Fitting a nanobody to a dehydratase domain

A tryptophan on a strand, surrounded by a largely acidic surface, is the most distinctive residue of this binding site. The target is a dTDP-4-dehydro-6-deoxy-alpha-D-glucopyranose 2,3-dehydratase domain-containing protein from Bdellovibrionota, and the binder is a 122-residue nanobody. Every structure and binding effect described here is computed rather than measured.

Target sequence: MKVESAYGNEVYVEDWNTPVMHSDQLWLLAELRILNDVHFFFKLNSDSPDDIYVITVSSFCPLRITDEAYAYTCIGKYVDRKVPREKNEKTSSTYKLWNTSFIKDVDENHALSNYAPERNKNIFQYLIVTQNEWIEFISLDPIEWRLHKNIKEDELVCFYLKKSLE

Starting nanobody: QVQLQESGGGLVQPGGSLRLSCSASGSISGFNSLGWYRQALGKQRELVANIGRGGRKYYIDSVKGRFTISRDNAKNMVYLQMNSLKPEDTAVYFCNAVVRVYGIVSRNIDYWGQGTQVTVSS

Predicted starting complex, target first:
């Protein structure tokens, strides 16, 4: 779907199909940045109390984390308050965007577009909307969502910390 | 440390209204989220409504259209207006505040009030 950005450029946005996309109450529980990885830990209010979703992105990905109070600017217009939906359709908490100023800024010298020709067609900015912080990153690779059932946050963070240090 | 204190609970007939208030011992403008949870006898605590620092509100489906959350940063107050109350709304209601702490591991810290009883009796 094409939308006008706050900067007058046409920005393309679509729902990112994820296990958490229809949550009205997605929480960023924890963030662990260690070595070459950033791990993000999420919880849905409607799931089992101890179910936690995790993604891992490279520490070398362009990454932007913005407090919810400041994230609404032009990007917020596209996602859950201004994008037209059918009357009973839930908004998404996860989006793919392209032709954004963020992509253009980080690829000004063609660092991303020249990296691998086949992969350049799939340069997306990913957006995760949570109750506390909005997460944006640019990745050339698909993102795997891992569900961990019946586990405490502290135990899972410790597991990923140990795994990363091995 | 932040202390939260609820007030405004009580006994009400079905269809009635109550307004819950929560006062904070410090500024609430810095909290990432403020909200209300409830716990009925023998059940787990559940989210009812919350409001983000940017003013975005959330309600569970069973209370949408009946309950309204609001915050007053100048008075350090959070409110839950409960209208059209039903017996299934009977519970202890807790005020909650969430602060994000940043470090090698960034995490949320929850603060909780003591709770206020709401009873809707037929």
């Amino acid at each position: 779907m094409k939308v006008e950005s706050a900067y007058g450029n046409e920005v393309y946005v679509e729902d990112w199909n994820t296990p958490v996309m229809h949550s009205d109450q997605l929480w960023l529980l924890a963030e662990l940045r260690i070595l070459n990885d950033v791990h993000f830990f999420f919880k849905l209010n409607s799931d089992s109390p101890d179910d936690i979703y995790v993604i891992t992105v490279s520490s070398f990905c362009p990454l932007r984390i913005t407090d919810e109070a400041y994230a609404y600017t032009c990007i917020g217009k596209y996602v859950d308050r201004k994008v037209p939906r059918e009357k009973n359709e839930k908004t998404s908490s996860t989006y793919k965007l392209w032709n954004t100023s963020f992509i253009k800024d980080v690829d000004e010298n063609h660092a991303l577009s020249n990296y691998a020709p086949e992969r350049n067609k799939n340069i997306f900015q990913y957006l995760i909307v949570t109750q506390n912080e909005w997460i944006e990153f640019i990745s050339l690779d698909p993102i795997e969502w891992r569900l961990h059932k019946n586990i405490k946050e502290d135990e899972l963070v410790c597991f990923y910390l140990k795994k990363s240090l091995e | 440390q932040v202390q939260l204190q609820e007030s405004g609970g009580g006994l009400v007939q079905p269809g009635g209204s109550l307004r819950l208030s929560c006062s904070a011992s410090g500024s609430i403008s810095g909290f990432n989220s403020l909200g209300w949870y409830r716990q009925a006898l023998g059940k787990q605590r559940e989210l009812v409504a919350n409001i983000g620092r940017g003013g975005r509100k959330y309600y569970i489906d069973s209370v949408k259209g009946r309950f309204t959350i609001s915050r007053d940063n100048a008075k350090n107050m959070v409110y839950l207006q409960m209208n059209s109350l039903k017996p299934e709304d009977t519970a202890v209601y807790f005020c909650n505040a969430v602060v994000r702490v940043y470090g090698i591991v960034s995490r949320n810290i929850d603060y909780w009030g003591q709770g206020t009883q709401v009873t809707v009796s037929s």

Numbering runs sequentially along each chain, without an antibody scheme. All edits are in the binder, whose binding loops are CDR1, CDR2 and CDR3. Each mutant is compared with the baseline, the best design so far.

Problem. What does p.Arg53Tyr + p.Tyr58Phe + p.Ser106Leu, spanning CDR2 and CDR3, do to the starting design?

Solution. It is predicted to destabilize the complex and is dropped. Originally, Arg53 forms a salt bridge with target Asp67, Tyr58 rests against target Asp24 and Gln25, and Ser106 pairs backbones with target Glu31. The mutant cannot be placed reliably, so its contacts are unknown. Removing a positive charge from an acidic patch is one plausible cost.

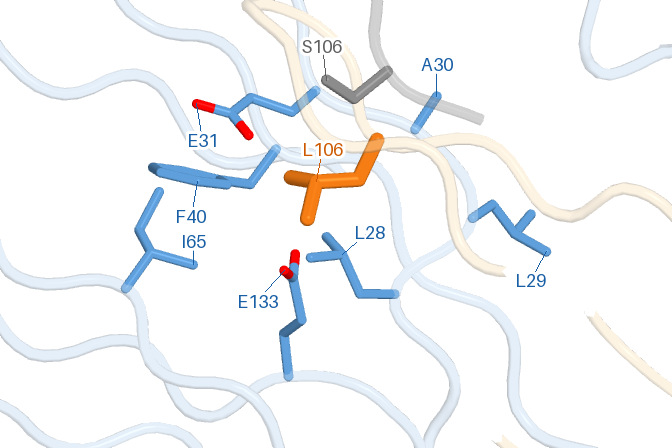
The p.Ser106Leu edit overlaid on the earlier pose, with the old side chain gray, the new one orange, and target residues including Leu29 and Glu31 blue. These views use one predicted model apiece and draw its polar contacts as dashes; only those that persist from model to model count as bonds in the text.

Problem. How does p.Asn32Arg in CDR1 fare?

Solution. The calculation favors it, and it becomes the baseline. Asn32 hydrogen-bonds to target Asp67, whereas Arg32 forms a salt bridge with target Glu133 and lies against target Asn132, with a backbone hydrogen bond there. A long, positive side chain appears to suit these acidic surroundings, although neighboring contacts also rearrange.

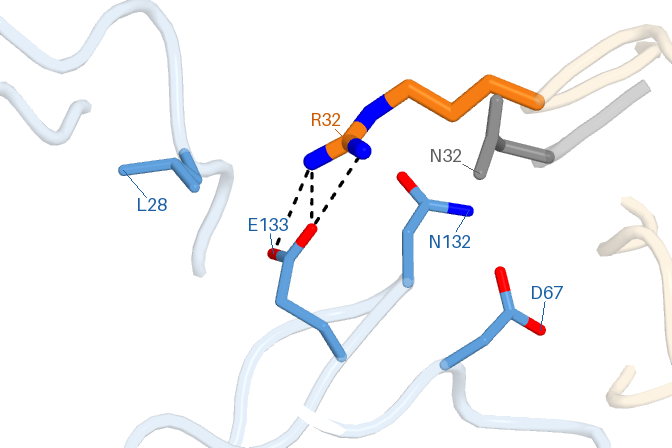
The p.Asn32Arg edit with target Asp67, Asn132 and Glu133.

Problem. What follows from p.Tyr58Ser in CDR2?

Solution. Predicted stability is about the same, so the baseline stays. The ring's packing against target Asp24 and Gln25 gives way to a serine hydrogen bond with target Gln131. One interaction may compensate for the other.

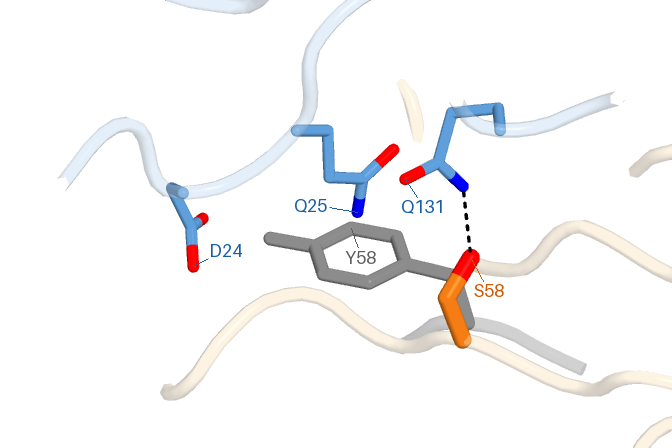
The p.Tyr58Ser edit with target Asp24, Gln25 and Gln131.

Problem. What is the effect of p.Gly52Thr + p.Arg56Ile + p.Lys57Thr, all in CDR2?

Solution. This mutant is disfavored by the calculation and set aside. Thr52 gains packing and a hydrogen bond with target Glu68, which glycine only grazes. Ile56, however, loses arginine's hydrogen bond to the backbone of target Thr130, and binder Asn50 lets go of target Trp27 and Gln131. Position 57 has no lasting contact either way. The losses seem to outweigh the gain.

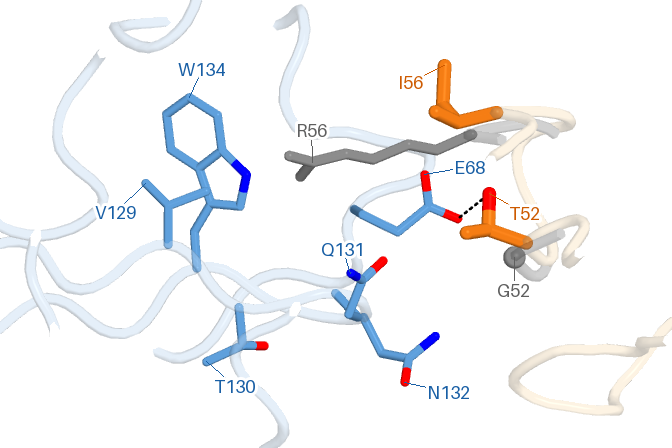
The p.Gly52Thr + p.Arg56Ile edits with target Glu68, Thr130 and Gln131.

Problem. How does p.Arg32Thr + p.Arg53Asn + p.Arg56Lys, across CDR1 and CDR2, compare?

Solution. The combination is predicted to destabilize the complex, and the arginines stay. Thr32 still touches target Asn132 but lacks the salt bridge to target Glu133. Asn53 offers target Asp67 a hydrogen bond in place of a salt bridge, and Lys56 misses the backbone of target Thr130. Reduced charge and reach are likely causes, though no edit is isolated.

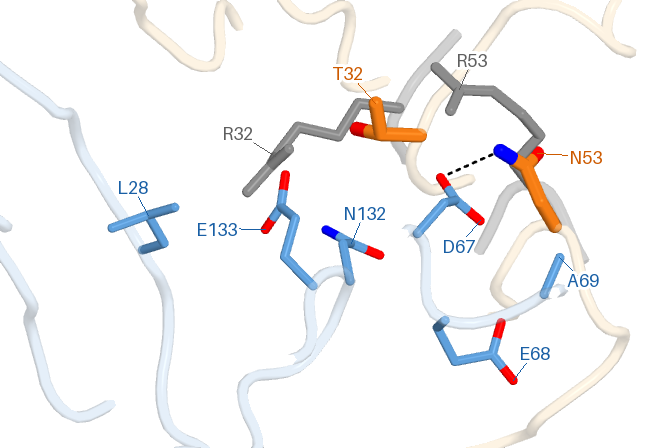
The p.Arg32Thr + p.Arg53Asn edits with target Asp67, Asn132 and Glu133.

Problem. What happens with p.Arg32Lys + p.Ile104Glu + p.Arg107Met, in CDR1 and CDR3?

Solution. The calculation disfavors it, leaving the baseline in place. Lys32 pairs with target Asp67 and Glu133, and Glu104 keeps a backbone hydrogen bond to target Arg33. Met107 gives up the salt bridge to target Asp154, and the binder shifts. Removing a positive charge while adding a negative one probably suits this acidic site poorly.

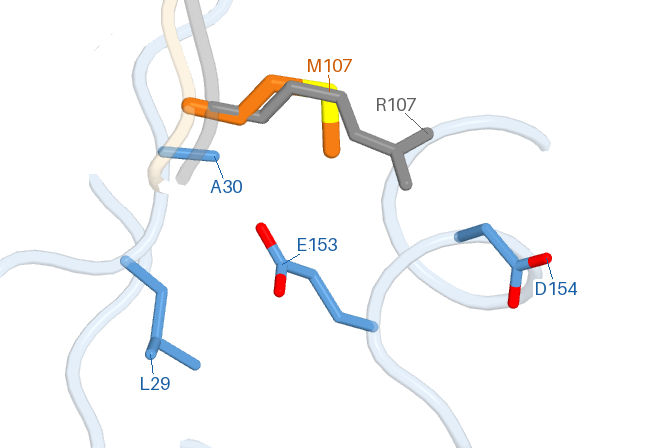
The p.Arg107Met edit with target Leu29, Ala30, Glu153 and Asp154.

Problem. What does p.Arg100Asn + p.Val105Ile + p.Arg107Ala do within CDR3?

Solution. It is predicted to destabilize the complex severely and is discarded. In the baseline, Arg100 leans on target Leu28, Val105 meets target Val157, and Arg107 pairs with target Asp154. No dependable arrangement emerges for the mutant. Losing both arginines may unseat the loop, but the larger residue at 105 could contribute.

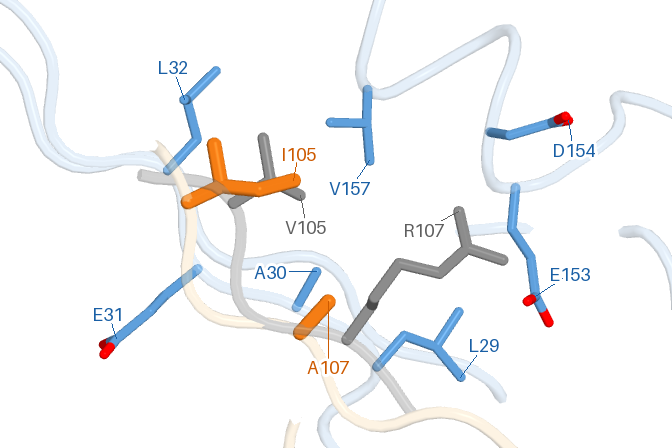
The p.Val105Ile + p.Arg107Ala edits with target Glu153, Asp154 and Val157.

Problem. How does p.Ser106Asn in CDR3 fare?

Solution. The calculation is essentially indifferent, and the edit is not adopted here. Asn106 preserves serine's backbone pairing with target Glu31 and adds packing and a side-chain hydrogen bond to it. Changes elsewhere, including binder Arg100 leaving target Leu28, may offset these gains.

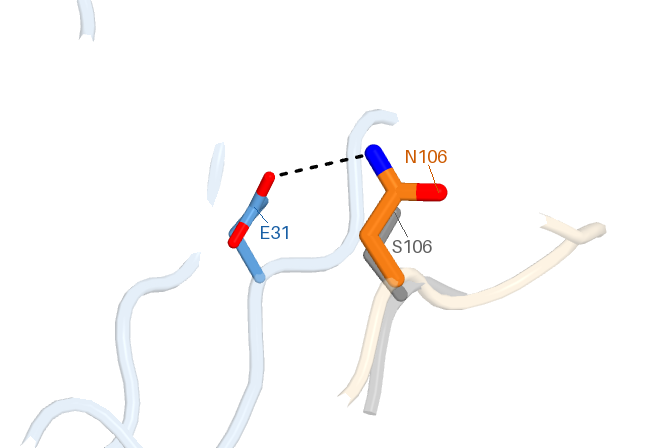
The p.Ser106Asn edit with target Glu31.

Problem. What comes of p.Tyr58Trp in CDR2?

Solution. Predicted stability hardly moves, so Tyr58 remains. Tryptophan still sits against target Gln25 and trades packing on target Asp24 for a hydrogen bond to its backbone. With serine, tyrosine and tryptophan performing alike, the position appears tolerant of size.

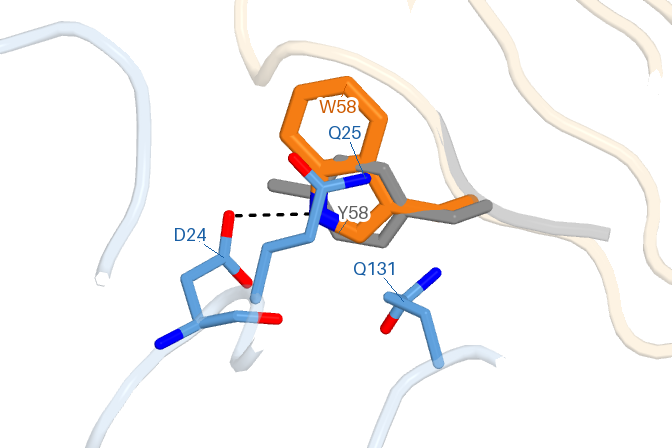
The p.Tyr58Trp edit with target Asp24, Gln25 and Gln131.

Problem. What does the CDR2 edit p.Arg56Ile do alone?

Solution. It is predicted to destabilize the complex and is not kept. Isoleucine rests against target Glu68 instead of hydrogen-bonding to the backbone of target Thr130, and binder Asn50 again leaves target Trp27. A hydrocarbon is probably a poor substitute for a charged donor here. This edit could also account for the earlier triple mutant that contains it.

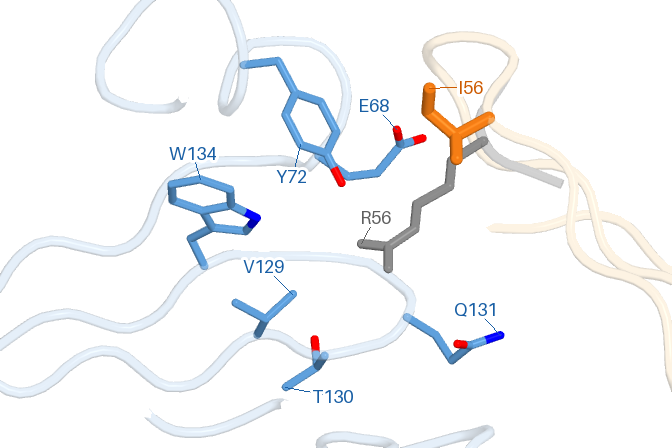
The p.Arg56Ile edit with target Glu68, Tyr72 and Thr130.

Problem. How does p.Ser33Thr + p.Gly52Thr + p.Ser106Asn, one edit per loop, compare?

Solution. The set is predicted to stabilize the complex and becomes the baseline. Thr33 packs against target Trp27 and hydrogen-bonds to target Asn132, both of which serine only brushes. Thr52 adds packing and a hydrogen bond at target Glu68, as Asn106 does at target Glu31. Since Asn106 alone is neutral, the benefit probably involves one or both threonines.

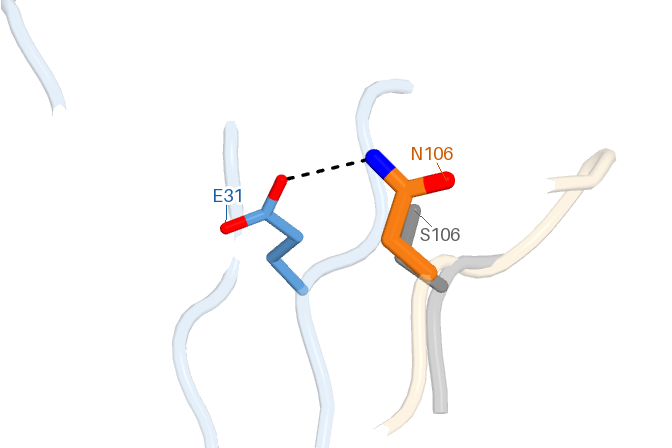
The p.Ser106Asn edit beside target Glu31.

Problem. What follows from p.Thr33Gly + p.Ile104Phe + p.Ile109Val, in CDR1 and CDR3?

Solution. This mutant is favored by the calculation, and all its edits carry forward. Gly33 surrenders threonine's hydrogen bonding to target Asn132 and most of its contact with target Trp27. Phe104 settles against target Leu32 and Leu161, where isoleucine only skims the former. Position 109 makes no steady contact before or after. Covering the leucines with an aromatic ring is a plausible source of the gain, but it is not tested separately.

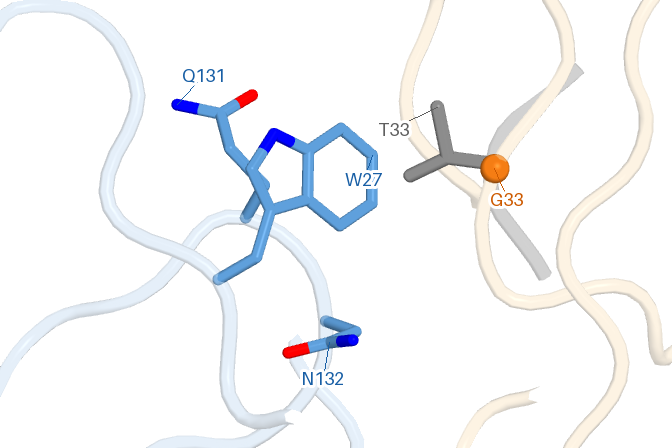
The p.Thr33Gly edit with target Trp27, Gln131 and Asn132.

Problem. What is the effect of p.Asn106Leu in CDR3?

Solution. The calculation strongly disfavors it, and Asn106 stays. Leucine retains backbone pairing and packing with target Glu31 but loses the side-chain hydrogen bond. Serine also lacks that bond and matches asparagine in an earlier baseline, so the loss alone is an incomplete explanation. A bulky nonpolar group may shield the carboxylate from water while offering it no partner.

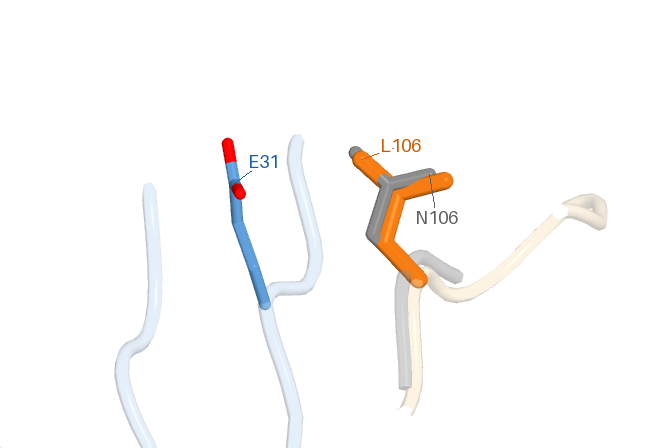
The p.Asn106Leu edit with target Glu31.

Problem. What happens with p.Gly33Gln + p.Asn106Phe + p.Arg107Tyr, in CDR1 and CDR3?

Solution. These edits are predicted to destabilize the complex greatly, and none is kept. Gln33 gains contact with target Trp27 and Asn132. Phe106, like leucine, cannot hydrogen-bond through its side chain to target Glu31, and Tyr107 loses the salt bridges that arginine now makes with target Glu153 and Asp154. The CDR3 changes are the likelier cause.

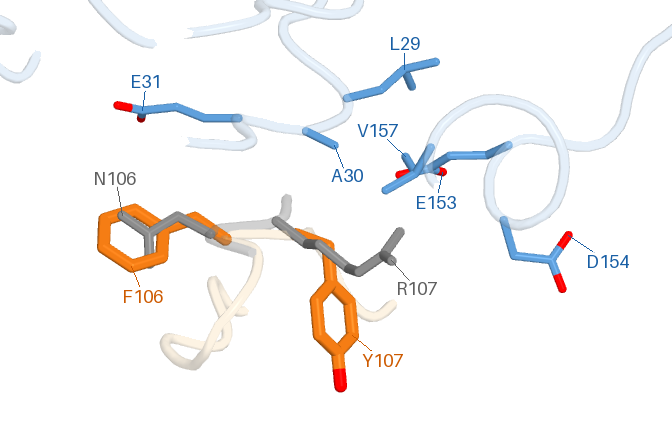
The p.Asn106Phe + p.Arg107Tyr edits with target Glu31, Glu153 and Asp154.

Problem. How does p.Asn106Phe + p.Arg107Ile + p.Asn108Val, at consecutive CDR3 positions, fare?

Solution. It is heavily disfavored by the calculation and dropped. In the baseline, Asn106 engages target Glu31, Arg107 engages target Glu153 and Asp154, and Asn108 hydrogen-bonds to target Glu133 and the backbone of target Leu28 and Leu29. The mutant's placement is too uncertain to read, but nonpolar side chains presumably cannot sustain this polar network.

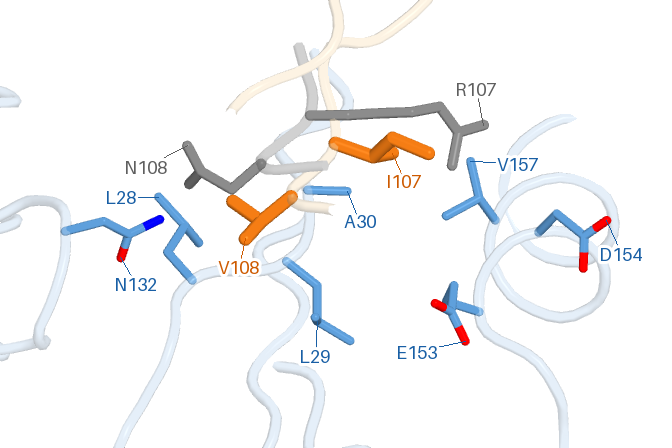
The p.Arg107Ile + p.Asn108Val edits with target Leu28, Leu29, Glu153 and Asp154.

Problem. What comes of p.Asp110Glu in CDR3?

Solution. The edit is predicted to stabilize the complex and joins the baseline. Aspartate scarcely reaches target Lys43, whereas glutamate forms a salt bridge with it. The charge is unchanged, so the extra methylene group most likely supplies the needed reach.

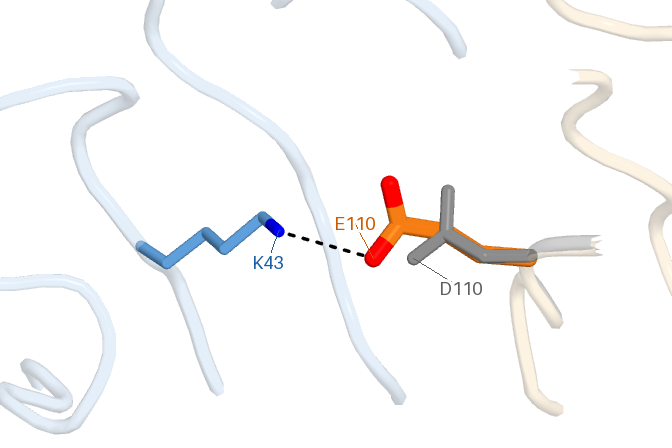
The p.Asp110Glu edit with target Lys43.

Problem. What does p.Gly33Thr + p.Arg107Lys + p.Asn108Ser do across CDR1 and CDR3?

Solution. The calculation disfavors it by a wide margin, and the baseline holds. Thr33 restores packing on target Trp27. Lys107 pairs with target Asp154 but no longer with target Glu153. Ser108 keeps the bonds to the target backbone while switching from target Glu133 to Asn132, and binder Glu110 loses target Lys43. These modest-looking substitutions seem together to loosen the loop's charged contacts.

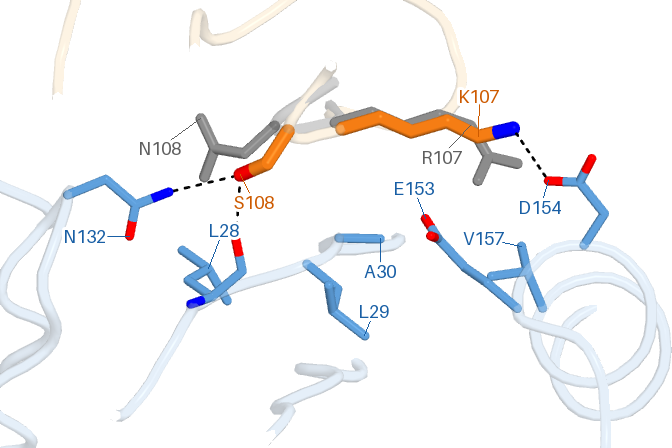
The p.Arg107Lys + p.Asn108Ser edits with target Leu29, Asn132, Glu153 and Asp154.

The best design overall is the start with p.Asn32Arg + p.Ser33Gly + p.Gly52Thr + p.Ile104Phe + p.Ser106Asn + p.Ile109Val + p.Asp110Glu. The calculation strongly favors it over the starting nanobody and models its interface with confidence.

Final sequence: QVQLQESGGGLVQPGGSLRLSCSASGSISGFRGLGWYRQALGKQRELVANITRGGRKYYIDSVKGRFTISRDNAKNMVYLQMNSLKPEDTAVYFCNAVVRVYGFVNRNVEYWGQGTQVTVSS

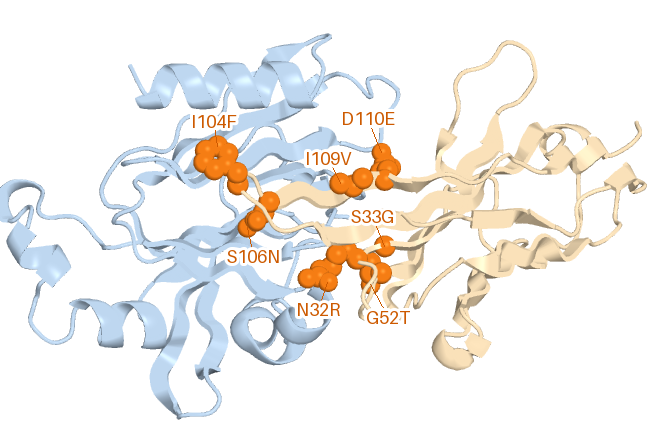
The whole final complex, with the target pale blue, the binder pale orange, and side chains that differ from the start as orange spheres.

Against this target, the predictions favor a binder that meets acidic residues with long, positive side chains. Binder Arg32 pairs with target Asp67 and Glu133, Arg53 with target Asp67, Arg56 with target Asp80, Arg100 with target Glu31 and Glu133, and Arg107 with target Glu153 and Asp154. Single edits support arginine at 32 and 56, while the evidence for the others comes from combinations. Position 110 faces the opposite charge, and there a glutamate long enough to reach target Lys43 is preferred.

The predictions also favor a CDR3 that pairs its backbone with the target strand at Leu29 and Glu31, using small polar residues at binder positions 106 and 108, both asparagine in the best design. Hydrophobic groups appear to belong where binder Phe104 and Val105 meet target Leu161 and Val157, and where binder Val98 meets target Trp27. Binder Thr52 supplies a hydrogen bond to target Glu68, though its benefit, like that of Phe104, is seen only alongside other edits. Position 58 accepts varied sizes. The changes to avoid, by these predictions, are bulky nonpolar residues at 106, isoleucine at 56, and combinations that remove interface arginines.